User: The target is a bacterial pyridoxamine 5'-phosphate oxidase putative domain-containing protein.

Target sequence: MKKLTKEEMDNLLTTVGDGVLAVADNDIPYCIPFGFVYIKEKVYLSLFPMGRKWDILKRNNKVCFNVFSWNKDHSEWASVIVEGVLEQVKEIKEIEMVVKANMEKVGLDPANYLEKRMAYYQKSMNNPNAVKIFRIEAANVDGRKMPTVIGQ

Starting minibinder: GHVVDFGFEFWLSPESAKKAKKLVKEAETASDERKVEIAEELREIMVKEKVHPSIIFNVLNQVLY

Predicted starting complex, target first:
């Protein structure tokens, strides 16, 4: 087993667009698959304020986020674990940065879509039932890789 | 970003967006069994209109859990 360098962790988090968010309520764990974007060394999640995950997060914003991948022939896997707290993004320029990254992730040109999407966030800024953007404020980041073949 | 938030008017025709919004609103208070049915209806709408798989993934997981 080998620790990932910062560059390797950044590459994994930049290229893998989905992970698992762990939350806990009264020592009871719960995990949810989440799409994310990684910008300026921070993980960003867009969250609809509904369901069990939201009920938990309203009471406890401590989270653990795991991203892992296999290489092409499954001879090696890599994993990054991010531990910290979720903080809601409220700064319009930071929201815009995340919106742009999400558009690029799915092959959309921001020039055609950004204005309409930003209008949504500006209109709904004070609506508690609107979609929210969160970042993970990391307390700990741990990255590892492991071969699955002998002699490597 | 609109990838994971339910900006349905952005991704879907007006008719489909109206239906999808109604389904998501119902899901907020639905039983687990009904949430599965809603997710299946949403998936059919989004697949038919060729919504990006990453958006389908995020929308459906947020509805289910």
């Amino acid at each position: 087993m080998k620790k990932l360098t910062k560059e390797e962790m950044d590459n994994l988090l930049t290229t893998v667009g989905d992970g698992v968010l762990a939350v806990a309520d009264n020592d009871i764990p719960y995990c949810i698959p989440f799409g994310f974007v990684y910008i300026k060394e921070k993980v960003y999640l867009s969250l609809f304020p509904m369901g069990r995950k939201w009920d938990i997060l309203k009471r406890n914003n401590k989270v653990c986020f795991n991203v892992f991948s296999w290489n092409k022939d499954h001879s090696e896997w890599a994993s990054v674990i991010v531990e910290g707290v979720l903080e809601q993004v409220k700064e319009i320029k930071e929201i815009e940065m995340v919106v742009k990254a999400n558009m690029e992730k799915v092959g959309l040109d921001p020039a055609n879509y950004l204005e309409k999407r930003m209008a949504y966030y500006q209109k709904s800024m004070n609506n508690p039932n609107a979609v929210k953007i969160f970042r993970i404020e990391a307390a700990n980041v741990d990255g590892r890789k492991m071969p699955t073949v002998i002699g490597q | 970003g609109h990838v994971v938030d339910f900006g349905f008017e952005f991704w879907l025709s007006p008719e489909s967006a109206k239906k999808a919004k109604k389904l998501v609103k119902e899901a907020e208070t639905a039983s687990d069994e009904r949430k599965v049915e809603i997710a299946e209806e949403l998936r059919e709408i989004m697949v038919k209109e060729k919504v990006h798989p990453s958006i389908i993934f995020n929308v459906l997981n947020q509805v289910l859990y």

Advisor: Every structure and every change in binding described here comes from prediction, not measurement.

User: The first mutant combines G1R, F57L and Y65F. The binder's Gly1 has no steady contact, Phe57 rests on the target's Asp18, Pro33 and Phe34, and Tyr65 lies against target Tyr30 with a backbone hydrogen bond to Lys53. What happens?

Advisor: The combination is predicted to be deleterious, so the starting design is the current lead. The binder shifts, Arg1 finds no partner, and Leu57 only grazes target Asp18. Phe65 meets target Ile32 and forms backbone hydrogen bonds with Tyr30 and Arg52. Losing the broad ring at position 57 may be costly, but its effect is not isolated.

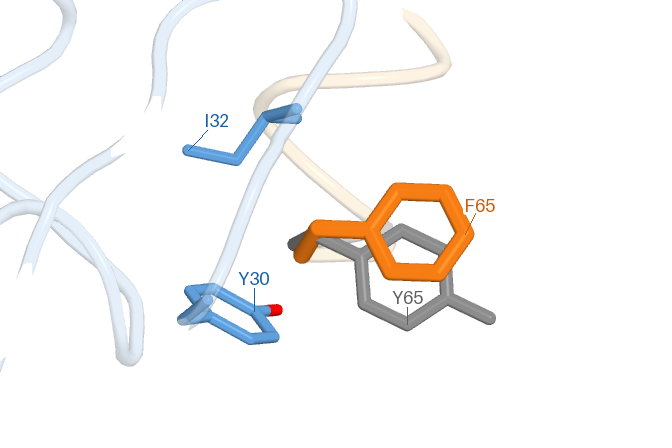
Y65F beside target Tyr30 and Ile32, with the old side chain gray, the new one orange and target residues blue. Here and below, any dashes link polar atoms that lie close in one sampled model; the description keeps to bonds found in a majority of the models.

User: What about V3A with Y65M? Binder Val3 has no stable partner, while Tyr65 leans on target Tyr30.

Advisor: This pair is predicted to be deleterious. Met65 touches target Tyr30 and Ile32, but the binder moves, separating Phe57 from target Asp18 and breaking the bond from Gln62's backbone to target Lys53. Those losses may outweigh the new contacts.

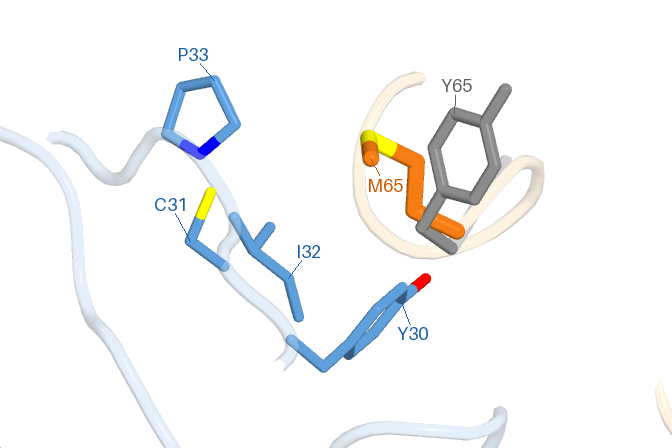
Y65M with target Tyr30, Cys31, Ile32 and Pro33.

User: Next come V3W, D5E and W11I, all in binder loop positions. Asp5 forms a salt bridge with target Arg117, and Trp11 sits against target Leu108.

Advisor: Together they are predicted to be deleterious. In a shifted pose, Trp3 just brushes target Asn102, Glu5 trades the salt bridge for contact with target Val131, and Ile11 holds nothing steadily. The loop seems to lose more than it gains, though no single substitution can be blamed.

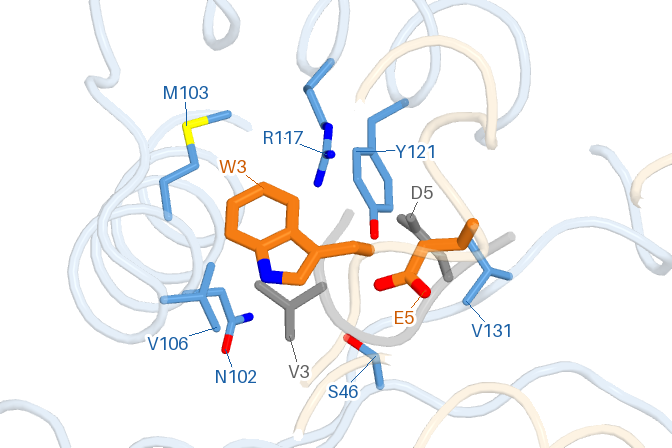
D5E and V3W among target residues including Asn102, Arg117 and Val131.

User: And D5P alone, replacing the aspartate that pairs with target Arg117?

Advisor: That is predicted to be neutral. The binder resettles with Pro5 against target Phe48 and Val131. The salt bridge thus appears dispensable, perhaps because proline's nonpolar ring offers compensating contact.

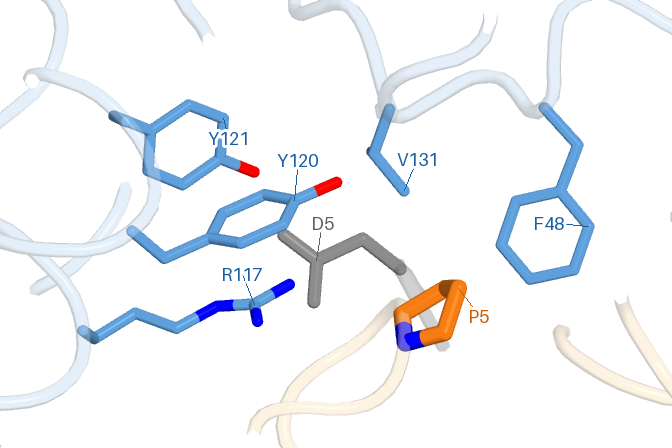
D5P near target Phe48, Arg117 and Val131.

User: How does Q62V fare? In the binder's third helix, Gln62 touches target Phe34, Leu47, Phe48 and Lys53, and hydrogen bonds to the backbone of Ser46 and Phe48.

Advisor: It is predicted to be deleterious. Val62 contacts target Phe48 and Met50 in an altered pose, and Phe57 leaves target Asp18. Valine's side chain cannot form hydrogen bonds, so it probably leaves the target's backbone groups without a partner.

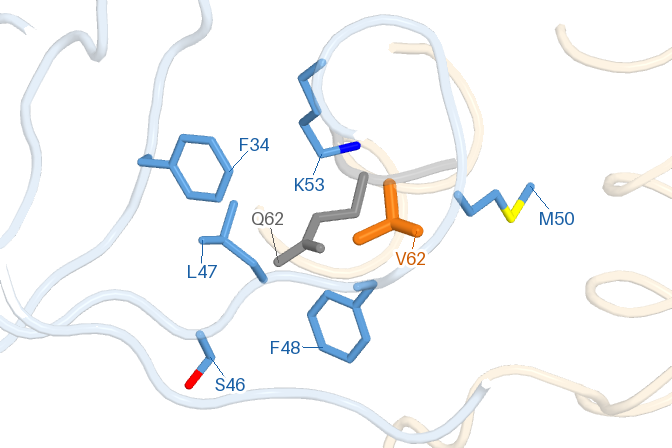
Q62V amid target Phe34, Ser46, Phe48 and Met50.

User: In the binder's first helix, Ala27 only skims target Met50. What does A27I do?

Advisor: The substitution is predicted to be neutral. Ile27 settles on target Met50, as do binder Val4 and Phe6 when the pose adjusts. Meanwhile Trp11 loses target Leu108 and Tyr65 loses target Tyr30, so gains and losses plausibly cancel.

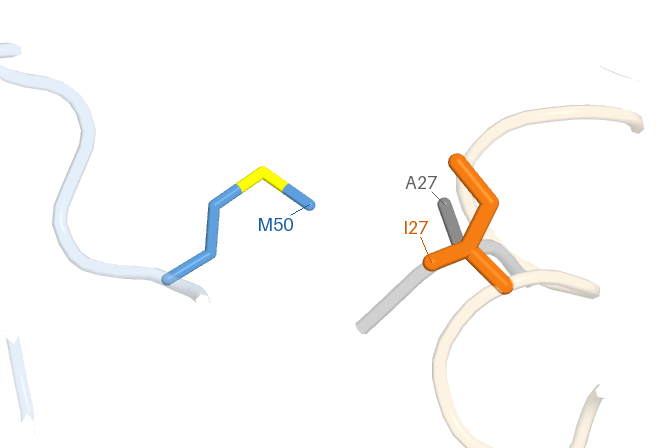
A27I next to target Met50.

User: Suppose W11M and V24I are combined. Trp11 contacts target Leu108, and Val24, in the first helix, contacts target Phe48.

Advisor: The result is predicted to be neutral. Despite some movement, Met11 and Ile24 keep those same partners, suggesting that other hydrophobic side chains can do these jobs.

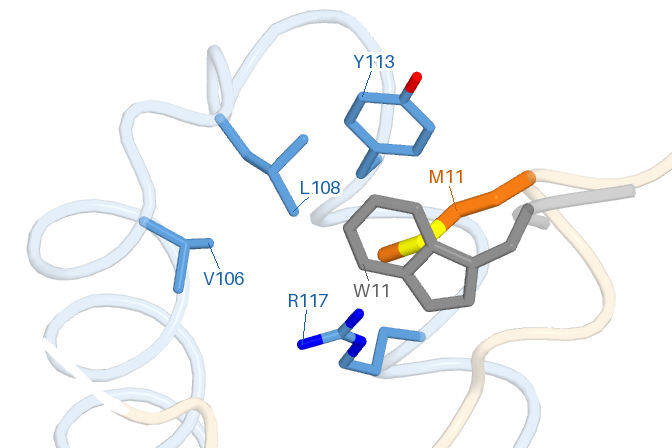
W11M with target Val106, Leu108, Tyr113 and Arg117.

User: What of E28T, where the first helix's Glu28 lies against target Met50?

Advisor: It too is predicted to be neutral. Thr28 retains that contact, so a negative charge seems unnecessary here. Binder Asp5 gains backbone hydrogen bonds to target Tyr120 and Asn129, while Gln62 loses its bond to target Lys53.

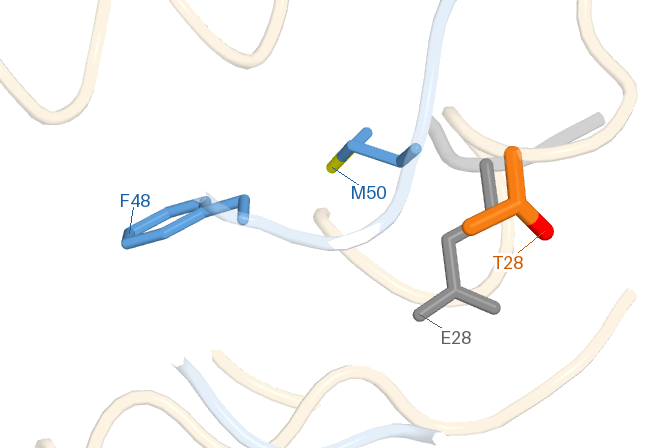
E28T beside target Phe48 and Met50.

User: Y65E changes only the binder's last residue, the tyrosine resting on target Tyr30. What is expected?

Advisor: This one is predicted to be deleterious. Glu65 hydrogen bonds to target Tyr30 and touches Ile32, its backbone bond moves from target Lys53 to Arg52, and binder Phe57 loses target Asp18. A carboxylate is probably a poor replacement for contact between two aromatic rings.

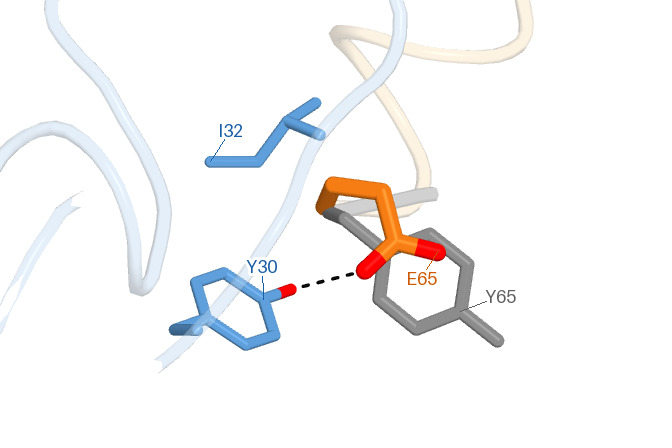
Y65E alongside target Tyr30 and Ile32.

User: The binder's loop residue Gly7 makes glancing contact with target Arg117. How about G7A?

Advisor: The added methyl group is predicted to be neutral. Ala7 lightly touches target Tyr120 and Val131. As the binder shifts, Phe10 gains target Tyr120 and Trp11 gains target Arg117, but Tyr65 lets go of target Tyr30 and Lys53, which looks like an even trade.

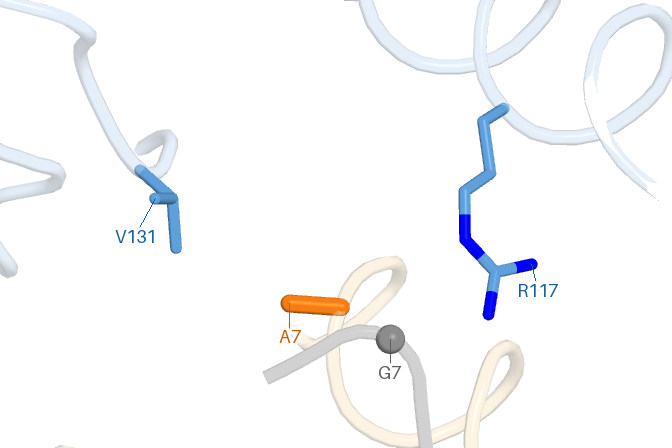
G7A near target Arg117 and Val131.

User: Does W11R matter, putting a charge where tryptophan meets target Leu108?

Advisor: It is predicted to be neutral. In the adjusted pose Arg11 lies against target Tyr113 instead. Arginine's long chain and flat tip can suit an aromatic neighbor, which may make up for the lost ring.

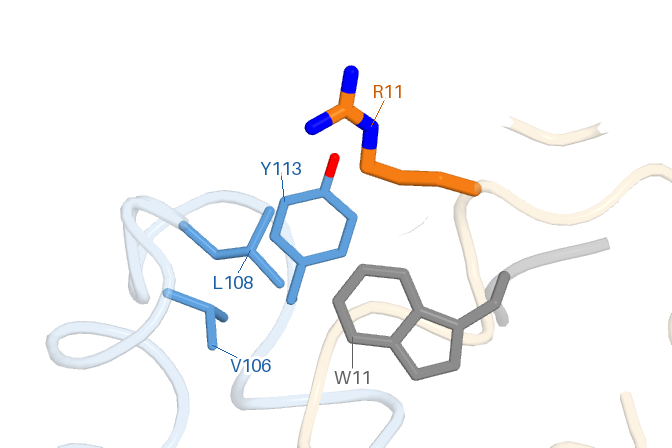
W11R with target Val106, Leu108 and Tyr113.

User: Now take V4L, D5E and Y65V. Val4 has no consistent contact, Asp5 pairs with target Arg117, and Tyr65 meets target Tyr30 and Lys53.

Advisor: The trio is predicted to be deleterious. No reliable bound arrangement emerges, so contacts cannot explain it. The result does echo the other mutants that replace binder Tyr65.

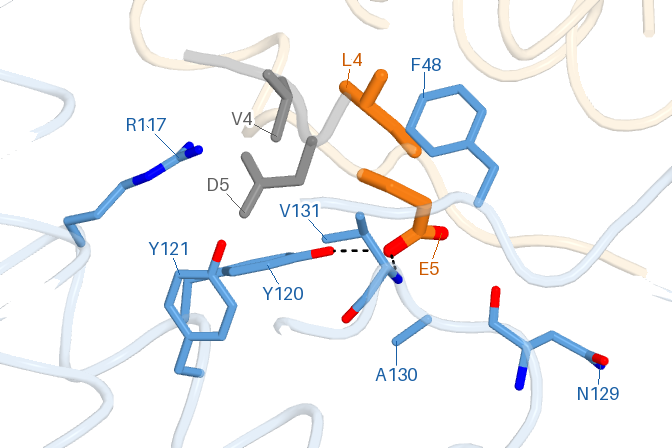
D5E and V4L with target residues including Phe48, Arg117 and Asn129.

User: What follows from V24S, at the valine touching target Phe48?

Advisor: Serine is predicted to be neutral there. Ser24 keeps no steady hold on the target, so the valine's contact probably contributes little.

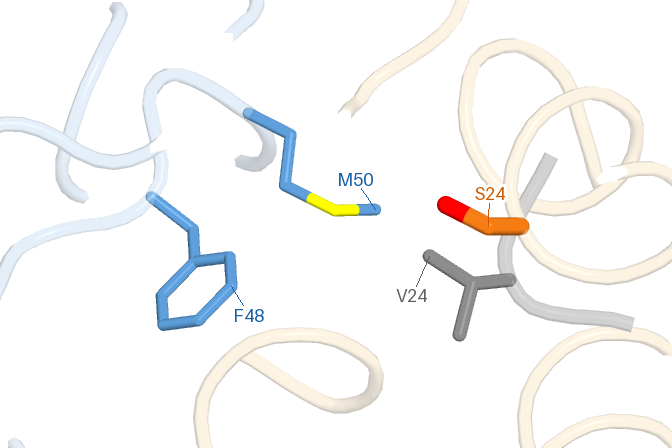
V24S near target Phe48 and Met50.

User: Consider G1L and H2N together with A27I. Neither Gly1 nor His2 steadily engages the target, and Ala27 grazes target Met50.

Advisor: This mutant is predicted to be neutral, and the starting design remains the current lead. Leu1 stays free, Asn2 brushes target Asn129, and Ile27 hardly reaches target Met50. Binder Tyr65 loses its contacts without an evident penalty, so those contacts alone do not explain why replacing it fares poorly.

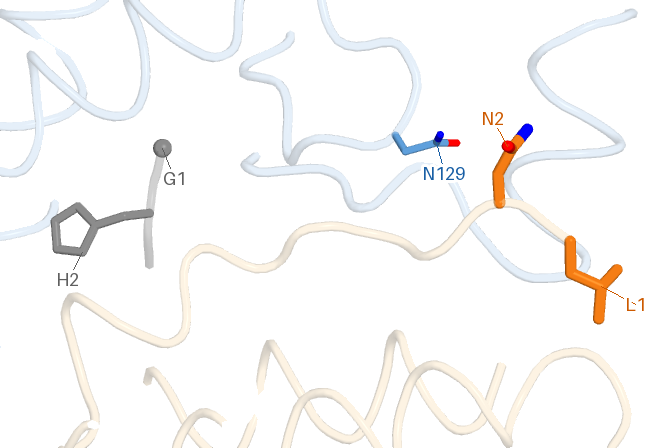
H2N and G1L near target Asn129, with the old binder laid onto the new pose.

User: How do H52S and Q62E do? The loop residue His52 rests on target Val106, and Gln62 bonds to the backbone of target Ser46 and Phe48.

Advisor: They are predicted to be deleterious, and the binder cannot be placed with confidence. Unlike glutamine, charged glutamate cannot donate a hydrogen bond to a backbone carbonyl. That is a possible cause, but so is losing the histidine.

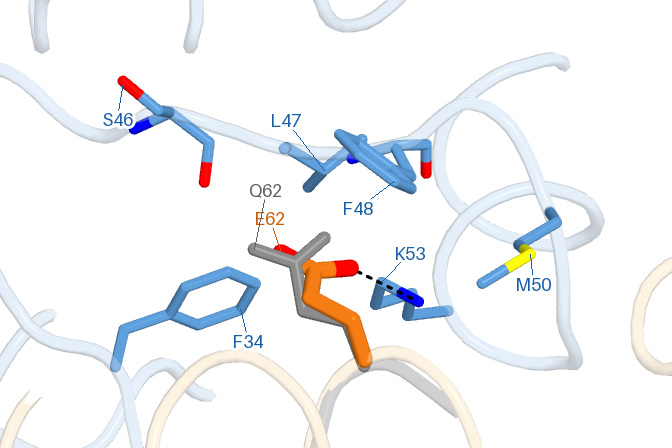
Q62E with target Phe34, Ser46, Phe48 and Lys53.

User: And Q62N, which shortens that same glutamine, lodged among target Phe34, Leu47 and Phe48, by one carbon?

Advisor: Q62N is predicted to be beneficial, and this mutant becomes the current lead. Asn62 keeps those neighbors and the hydrogen bonds to the target backbone. The binder shifts so that Asn61 bonds to the backbone of target Pro33 and touches Phe34, while Val63 reaches target Phe48. The shorter amide may let the helix sit more snugly while preserving its bonds.

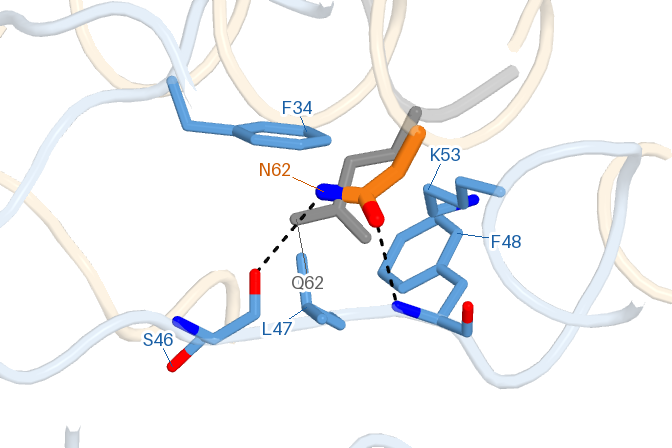
Q62N among target Phe34, Ser46, Leu47, Phe48 and Lys53.

User: On that background, what do E28M and N58D do? Glu28 touches target Met50, and Asn58, in the third helix, hydrogen bonds to the backbone of target Gly35.

Advisor: The pair is predicted to be beneficial, and both join the current lead. Met28 and Asp58 keep those respective contacts, and a change of pose brings binder Phe10 onto target Met103. Methionine plausibly suits the nonpolar target Met50 better than glutamate does, though either substitution could be responsible.

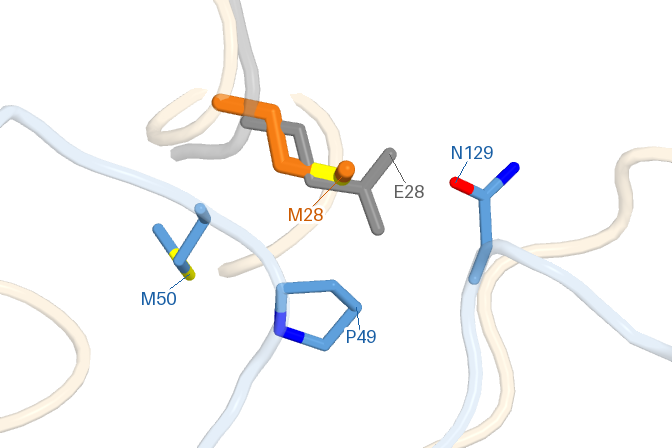
E28M beside target Pro49, Met50 and Asn129.

User: Then there are V4A, K25A and V59T. Val4 now skims target Asn129, Lys25 in the first helix has no steady contact, and Val59 in the third rests on target Phe48.

Advisor: This set is predicted to be beneficial, so all three are carried forward. Ala4 still skims target Asn129, Ala25 has no partner, and Thr59 stays on target Phe48. The nearly unchanged contacts leave the gain unexplained.

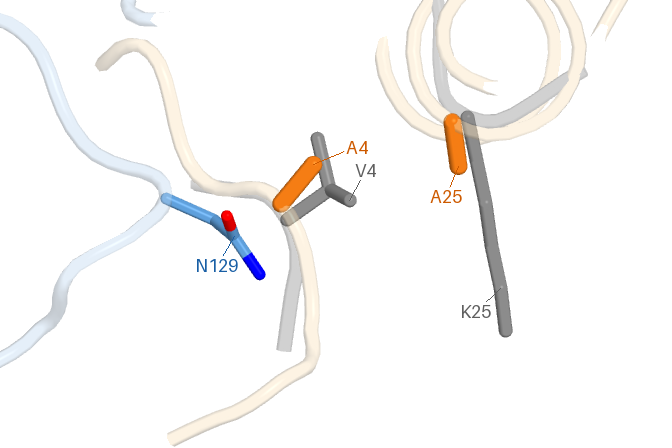
V4A and K25A, shown with target Asn129.

User: What about A4S with H52Y? Ala4 lightly touches target Asn129, and His52 sits on target Val106.

Advisor: They are predicted to be strongly deleterious, and neither is kept. Ser4 still grazes target Asn129 and Tyr52 reaches both target Val106 and Leu108, but binder Asp5 loses a backbone hydrogen bond with target Asn129. Serine may unsettle the loop, or tyrosine may fit awkwardly; the contacts hardly account for so large a drop.

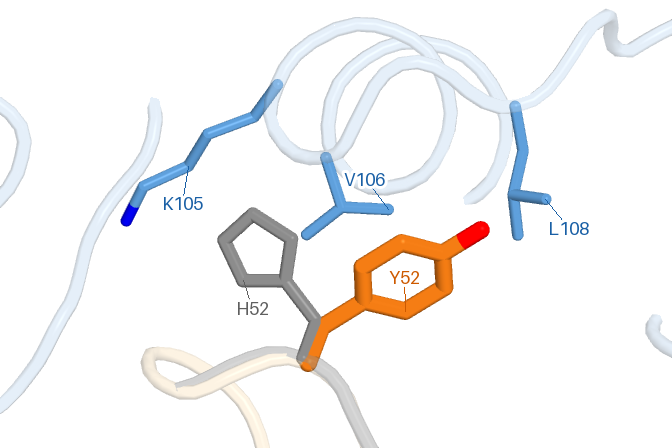
H52Y beside target Lys105, Val106 and Leu108.

User: Which design comes out best overall, and what does this target want from a binder?

Advisor: The best carries V4A, K25A, E28M, N58D, V59T and Q62N. It is predicted to bind far better than the starting design, with a confidently modelled interface.

Final sequence: GHVADFGFEFWLSPESAKKAKKLVAEAMTASDERKVEIAEELREIMVKEKVHPSIIFDTLNNVLY

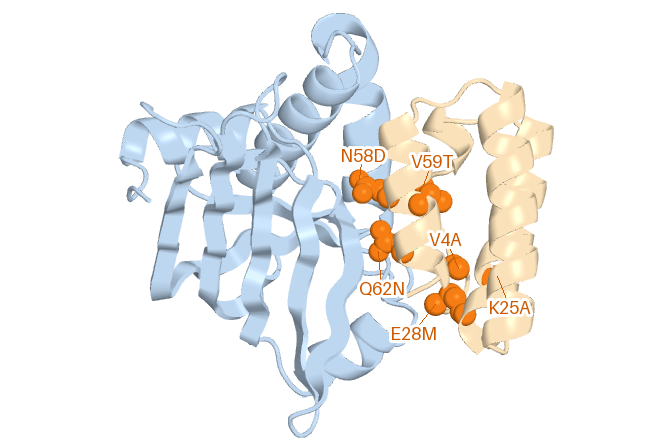
The final complex, with the target pale blue, the binder pale orange and side chains that differ from the start as orange spheres.

The predictions favor a third helix that combines hydrogen bonds to the target's backbone with close nonpolar contact. The clearest preference is for an amide at binder position 62, asparagine over glutamine, among target Phe34, Leu47 and Phe48. Binder Asp58 and Asn61 bond to the backbone of target Gly35 and Pro33, while binder Thr59 and Val63 lie against target Phe48. Aromatic residues seem worth keeping on either side: Phe57 on target Pro33 and Phe34, and Tyr65 on target Tyr30 and Ile32.

Elsewhere the modelled interface is largely hydrophobic. Binder Phe6, Val24 and Met28 gather around target Met50, and binder Phe10 lies among target Met103, Leu108 and Tyr113, although neither phenylalanine is tested by substitution. Binder His52 and Ile55 cover target Val106. Binder positions 5, 7, 11, 24 and 27 each tolerate at least one alternative.

The predictions argue against valine at binder position 62 and against replacing Tyr65. Less certainly, because they appear only in combinations, they also disfavor glutamate at positions 5 and 62, leucine at 57, and serine or tyrosine in place of His52.